Single and paired replacements in a nanobody against UPF0235 protein DCP37_16315

The target is UPF0235 protein DCP37_16315, from Chloroflexota.

Target sequence: MAELQVRVTPRAKRNAIELDDDGRIRVRVTAVPERGKANAAVVALIAKTLGLSKRSIAVVRGHTSRDKLIAVDGMDRDEVLERLIG

Starting nanobody (VHH), numbered sequentially rather than by an antibody scheme: EVQLVESGGGLVQPGGSLRLSCAASGFILSFHPMSWVRQAPGKGLEWIGRIYPSGKPDYNPSLKSLVTISRDNSKNTLYLQMNSLRAEDTATYYCARSLGRTGDGRYAFDIWGQGTTVTVSS

Co-folded model of the target and the binder:
Amino acid sequence: MAELQVRVTPRAKRNAIELDDDGRIRVRVTAVPERGKANAAVVALIAKTLGLSKRSIAVVRGHTSRDKLIAVDGMDRDEVLERLIG
Amino acid sequence: EVQLVESGGGLVQPGGSLRLSCAASGFILSFHPMSWVRQAPGKGLEWIGRIYPSGKPDYNPSLKSLVTISRDNSKNTLYLQMNSLRAEDTATYYCARSLGRTGDGRYAFDIWGQGTTVTVSS
Repeated sequence: MAELQVRVTPRAKRNAIELDDDGRIRVRVTAVPERGKANAAVVALIAKTLGLSKRSIAVVRGHTSRDKLIAVDGMDRDEVLERLIG
Repeated sequence: EVQLVESGGGLVQPGGSLRLSCAASGFILSFHPMSWVRQAPGKGLEWIGRIYPSGKPDYNPSLKSLVTISRDNSKNTLYLQMNSLRAEDTATYYCARSLGRTGDGRYAFDIWGQGTTVTVSS
């Protein structure tokens, strides 16, 4: 199980997973920041990007915050980072 | 300001070796996947390889026996070592910083150097 700290930008013009200049992971989603919608979009984008089921991806901390901790089951941390950013 | 500056290009004989440098300023190089890309005269861009923040390289399979990508974090500098150069390796060589991935899965680069030219001439 891998854990990722991410910063979420809702209402973005497009979906993307990016690094900021400080090397932090930013997840951009077009979804509105309404409770649950942005989280579902973040999970879907990460799952799609990694080629994993949505069931393998969970928001484990920060459900109501733009700073979130995301758990990824079934892939080690180094591989997750390479696929998300690389 | 964020900048990449390549150096080390020039004229080299066939069979020779050359090391290119890419100095980064305004950001910490090791926080980002970094790529080398080249463009031969009259041709499109050809991706050479990248180095991940972990230090792990990943190469274009057609070039992997000829090139080595490395990084010196204390100098904030990326390197491309090229060996056994041939005329077809004549190109402008660029380093580029990965921005990330769009929702359709494409890789994007947000910072490019101006390039350094390598000419392999008999």

All structures and outcomes here are computed predictions of the binding interface, not measurements.

1. How does G103V, in the binder's CDR3, compare with the starting sequence? Result: It is disfavored by the calculation, so the start remains the parent sequence. Valine adds bulk and restricts a backbone that glycine leaves flexible. However, neither version can be placed reliably on the target, so no contact explains the difference.

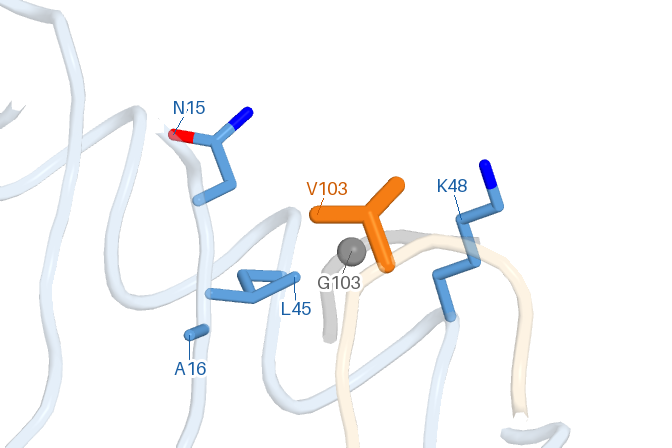
G103V is shown with the old residue in gray, the new side chain in orange, and target Asn15, Ala16, Leu45 and Lys48 in blue. These views use one predicted model apiece and draw its polar contacts as dashes; the text follows the consensus of the predictions, so the two can differ.

2. What happens when K56R exchanges one positive side chain for another in CDR2? Result: The variant is predicted to bind better and becomes the parent sequence. With Lys56 the binder's placement is uncertain, whereas Arg56 forms a salt bridge with Glu82 on a target helix. Arginine's longer reach and broad charged group may suit this carboxylate, though there are no reliable lysine contacts to compare.

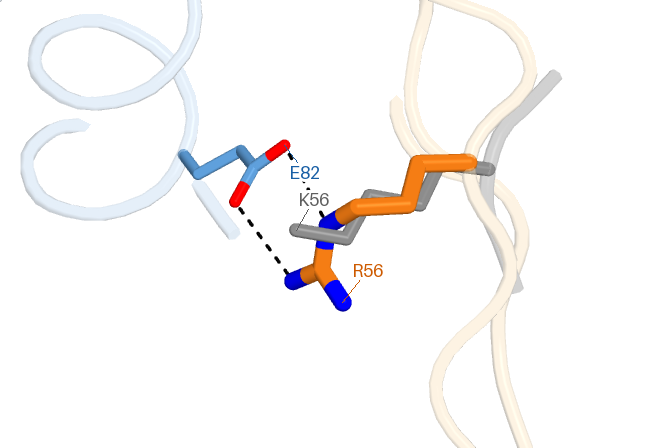
K56R is shown with target Glu82.

3. What is the effect of S98I, which puts a larger, nonpolar side chain into CDR3? Result: The calculation favors it, and it is carried forward. Like serine, Ile98 only grazes target Ile85 and Gly86. The new packing appears elsewhere, between binder Arg50 and target Gly86 and between binder Arg101 and target Ile85. Isoleucine may therefore help indirectly, by settling other binder residues against the end of the target chain.

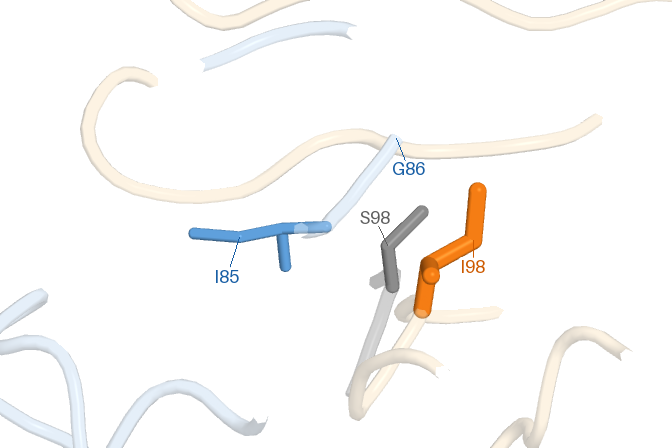
S98I is shown with target Ile85 and Gly86.

4. How does the binder fare with P33V in CDR1? Result: Predicted binding is worse, and the parent sequence keeps proline. Pro33 rests against target Ile85 and Gly86, while Val33 retains only the Ile85 contact. Both residues are nonpolar, so the compact shape of the proline ring, or its restraint on the backbone, probably matters here.

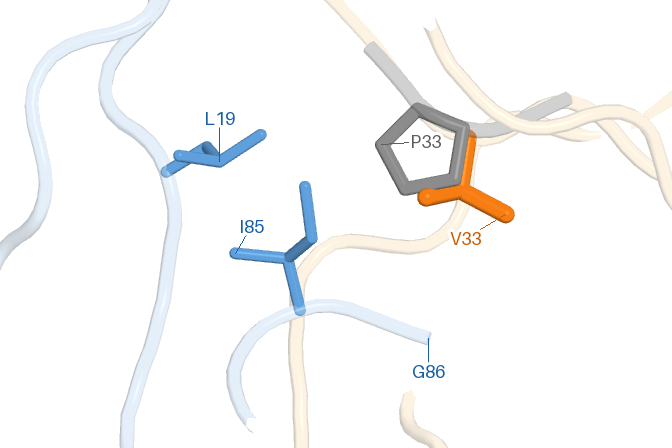
P33V is shown with target Leu19, Ile85 and Gly86.

5. What follows from R101L, which trades a long, charged CDR3 side chain for a hydrophobic one? Result: The replacement is disfavored by the calculation and is dropped. Arg101 lies against target Thr49, Leu84 and Ile85 and hydrogen-bonds to the backbone of target Arg83. Of these contacts, leucine keeps only Leu84, although the main-chain hydrogen bond with target Ile17 survives. Binder Pro33 also loses its packing against target Gly86. Reduced coverage of the helix end is a plausible cause.

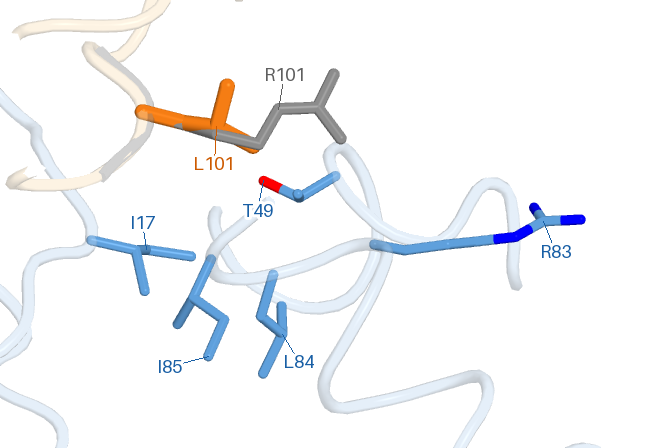
R101L is shown with target Ile17, Thr49, Arg83, Leu84 and Ile85.

6. How does Y52N, in CDR2, compare with the parent sequence? Result: It is predicted to bind worse, so Tyr52 stays. Tyrosine packs against target Glu82 and Gly86, which the smaller asparagine hardly reaches. Binder Arg50 also loses its hydrogen bond to the Gly86 backbone. The aromatic ring seems to supply a broad contact surface and may help hold the neighboring interaction in place.

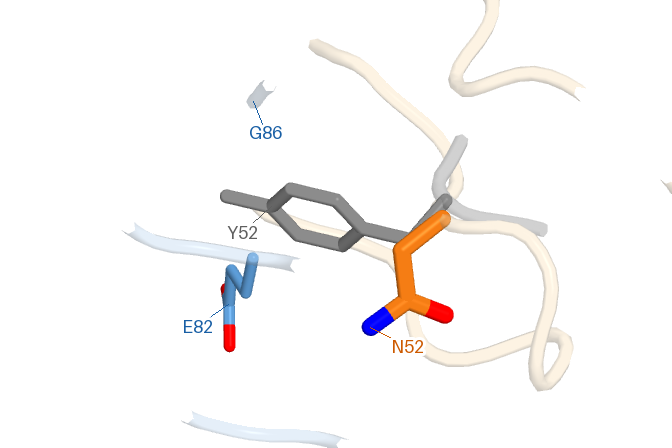
Y52N is shown with target Glu82 and Gly86.

7. What happens when two aromatic residues become aliphatic, with F31L in CDR1 and Y107I in CDR3? Result: The pair is strongly favored by the calculation, and both replacements enter the parent sequence. Phe31 contacts target Asp22 and Gly23, whereas Leu31 contacts only Gly23. Ile107 keeps tyrosine's packing against target Gly86 but gives up its hydrogen bond to that backbone. Elsewhere, binder Ile98 gains packing against Gly86, and binder Arg101 loses target Thr49. Smaller side chains may allow a closer fit, but the contacts do not explain so large a gain, and neither replacement can be credited alone.

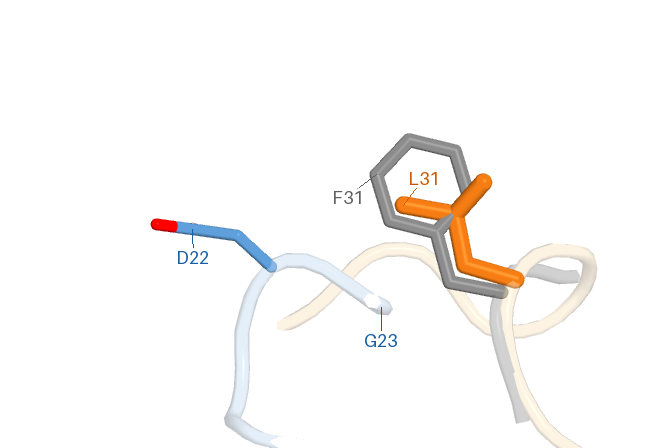
F31L is shown with target Asp22 and Gly23.

8. What does L99P do in CDR3? Result: The variant is predicted to bind far worse and is set aside. Leu99 lies along a target strand, packing against Glu18 and sharing a backbone hydrogen bond with Leu19. Proline keeps a bond to Leu19 but loses the Glu18 packing, and the backbone of binder Gly103 no longer bonds to target Lys48. Proline is rigid and has no amide hydrogen, which probably makes it a poor fit beside a strand.

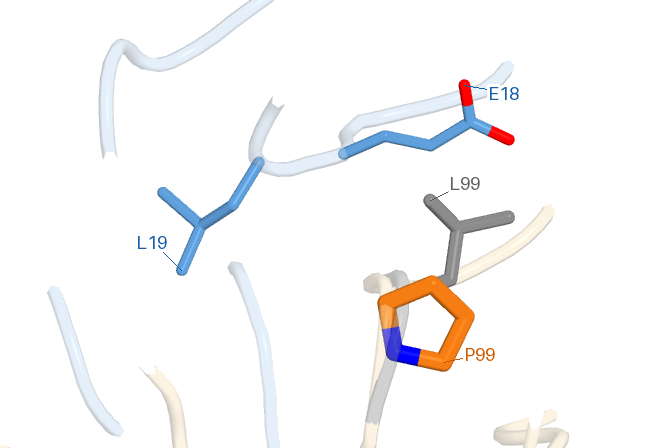
L99P is shown with target Glu18 and Leu19.

9. How do Y52F in CDR2 and R101I in CDR3 perform together? Result: Predicted binding is about the same, and neither is kept. Phe52 packs against target Glu82 and Gly86 as tyrosine does. Ile101 retains the backbone bond with target Ile17 and the Leu84 contact, while exchanging arginine's hydrogen bond and packing at Arg83 for packing at Ile85 and Gly86. Binder Pro33 gains contact with target Leu19 as binder His32 loses it; binder Pro53 gains target Ile85, and binder Ile107 loses Gly86. These shifts may balance, but the trial does not separate the two replacements.

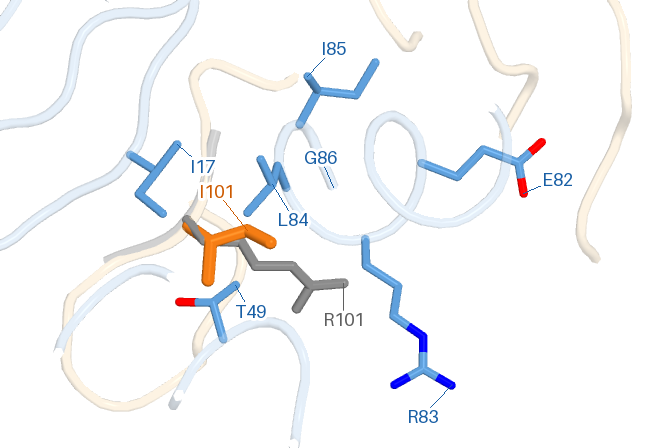
R101I is shown with target residues including Ile17, Arg83, Leu84, Ile85 and Gly86.

10. What is the effect of making a CDR1 position polar with L31N? Result: The calculation shows no clear preference, so Leu31 remains. Leucine sits against target Gly23, while asparagine only brushes target Leu19, Asp22 and Gly23. Giving up that packing at no evident cost suggests that it contributes little.

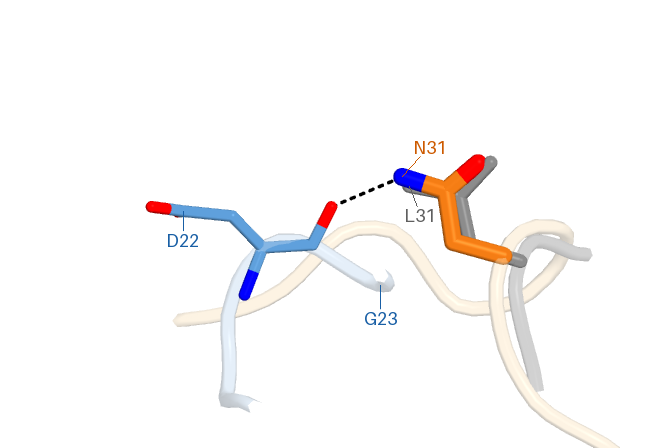
L31N is shown with target Asp22 and Gly23.

11. What happens when T102S removes a methyl group from CDR3? Result: Predicted binding is essentially unchanged, and the parent sequence stands. Threonine and serine both make only glancing contact with target Asn15 and Ala16, so the methyl group appears to do little at the interface.

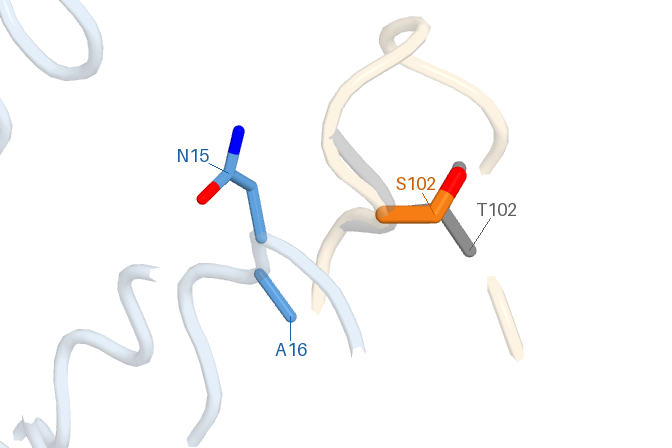
T102S is shown with target Asn15 and Ala16.

12. How does the binder respond to P33L, a larger hydrophobic residue in CDR1? Result: The calculation strongly disfavors it, and Pro33 is retained. Leucine contacts target Ile85 and Gly86 just as proline does, but binder Ile98 loses its packing against Gly86. That alone hardly explains the size of the drop. Together with P33V, this trial suggests that the position depends on proline's geometry more than on hydrophobicity.

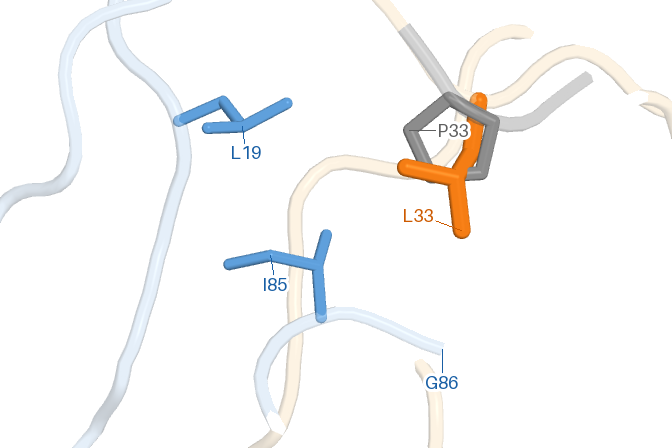
P33L is shown with target Leu19, Ile85 and Gly86.

13. What comes of I107N, which places an amide side chain in CDR3? Result: This variant is predicted to bind worse, so isoleucine stays. Ile107 packs against target Gly86, whereas Asn107 instead hydrogen-bonds to the backbone of target Ile85 and Gly86. The new bonds may not repay the lost packing and the cost of stripping water from a polar group.

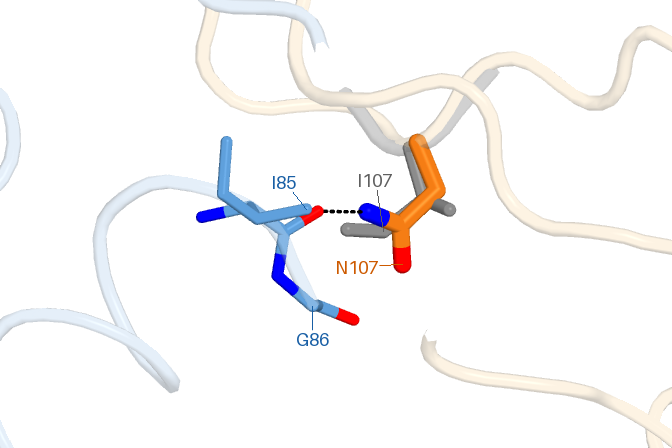
I107N is shown with target Ile85 and Gly86.

14. How does T102I, in CDR3, compare with the parent sequence? Result: It is favored by the calculation and is carried forward. Threonine only skims target Asn15 and Ala16, while isoleucine packs against Arg14 in the same target region, plausibly using the nonpolar stretch of that arginine. The hydrogen bond from binder Gly103 to target Lys48 disappears, which suggests that this bond is dispensable.

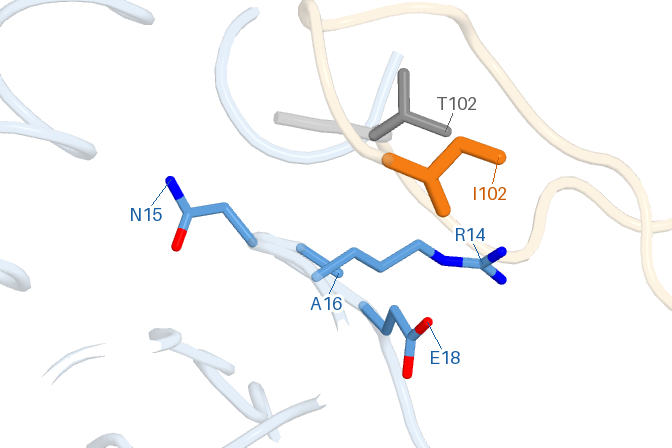
T102I is shown with target Arg14, Asn15, Ala16 and Glu18.

15. What happens when H32F in CDR1 is combined with I107V in CDR3? Result: Predicted binding is far worse, and both replacements are dropped. His32 packs against target Leu19 and Asp21 and hydrogen-bonds to the Asp21 backbone. Phenylalanine keeps that packing and adds target Asp20, but its ring cannot make the bond. Meanwhile, the shorter Val107 loses isoleucine's packing against target Gly86 and scarcely reaches it or Ile85. Either loss, or both, could be responsible.

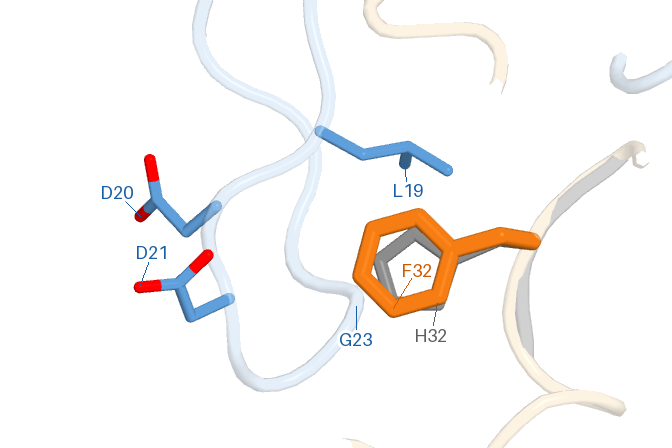
H32F is shown with target Leu19, Asp20, Asp21 and Gly23.

16. What is the effect of adding two rings, with S54H in CDR2 and I102W in CDR3? Result: The calculation disfavors the pair, leaving the parent sequence as it is. Ser54 has only marginal contact with target Asp78 and Glu82, whereas histidine packs against both and hydrogen-bonds to Glu82. Trp102 meets target Arg14, as isoleucine does. Binder Leu31 and Pro33 gain packing against target Asp22 and Leu19, respectively, and binder Gly103 regains its bond to target Lys48. However, binder Ile98 loses target Gly86, and binder Arg101 loses target Leu84. The added bulk may shift CDR3 away from the helix end, though neither replacement is tested alone.

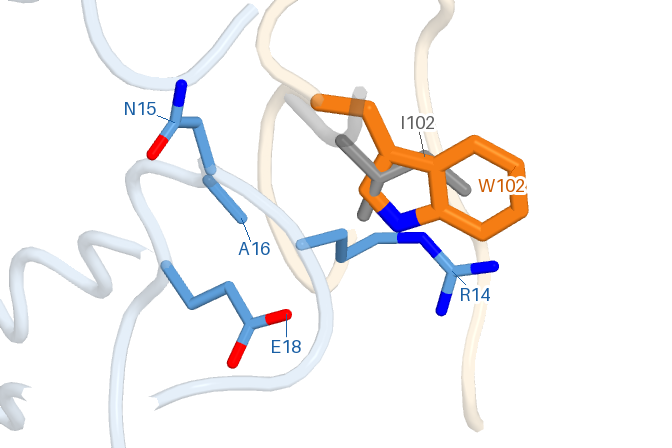
I102W is shown with target Arg14, Asn15, Ala16 and Glu18.

The best design of the series carries F31L, K56R, S98I, T102I and Y107I. It is predicted to bind far better than the start, and its interface is modelled with confidence.

Final sequence: EVQLVESGGGLVQPGGSLRLSCAASGFILSLHPMSWVRQAPGKGLEWIGRIYPSGRPDYNPSLKSLVTISRDNSKNTLYLQMNSLRAEDTATYYCARILGRIGDGRIAFDIWGQGTTVTVSS

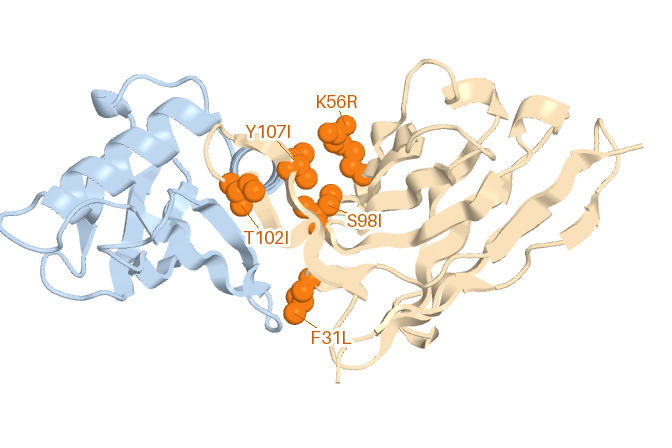
The whole final complex is shown with the target in pale blue, the binder in pale orange, and side chains that differ from the start as orange spheres.

Against this target, the predictions favor a binder that fits closely around the end of the chain, from Glu82 to Gly86. On the binder, that means proline at 33, an aromatic ring at 52, and isoleucine at 98 and 107. Arginines supply the polar contacts: Arg56 pairs with target Glu82, while Arg50 and Arg101 bond to the backbone of target Gly86 and Arg83, respectively.

The favored design also follows the target from Arg14 to Asp21. Binder Leu99, Arg101 and Gly103 make backbone hydrogen bonds with target Leu19, Ile17 and Asn15, respectively, and a medium-sized hydrophobic residue, binder Ile102, reaches target Arg14. Target Asp21 takes a backbone hydrogen bond from binder His32 and a salt bridge from binder Arg97, although the like charge of binder Asp110 lies nearby and is untested. Binder position 31 tolerates either leucine or asparagine.

The predictions argue against valine or leucine at binder position 33, proline at 99, asparagine at 52 or 107, and leucine at 101, as well as H32F paired with I107V and S54H paired with I102W. Valine at 103 is also disfavored, though without a reliable structure to show why. Across the series, extra contacts elsewhere do not appear to make up for a looser fit around target Leu84, Ile85 and Gly86.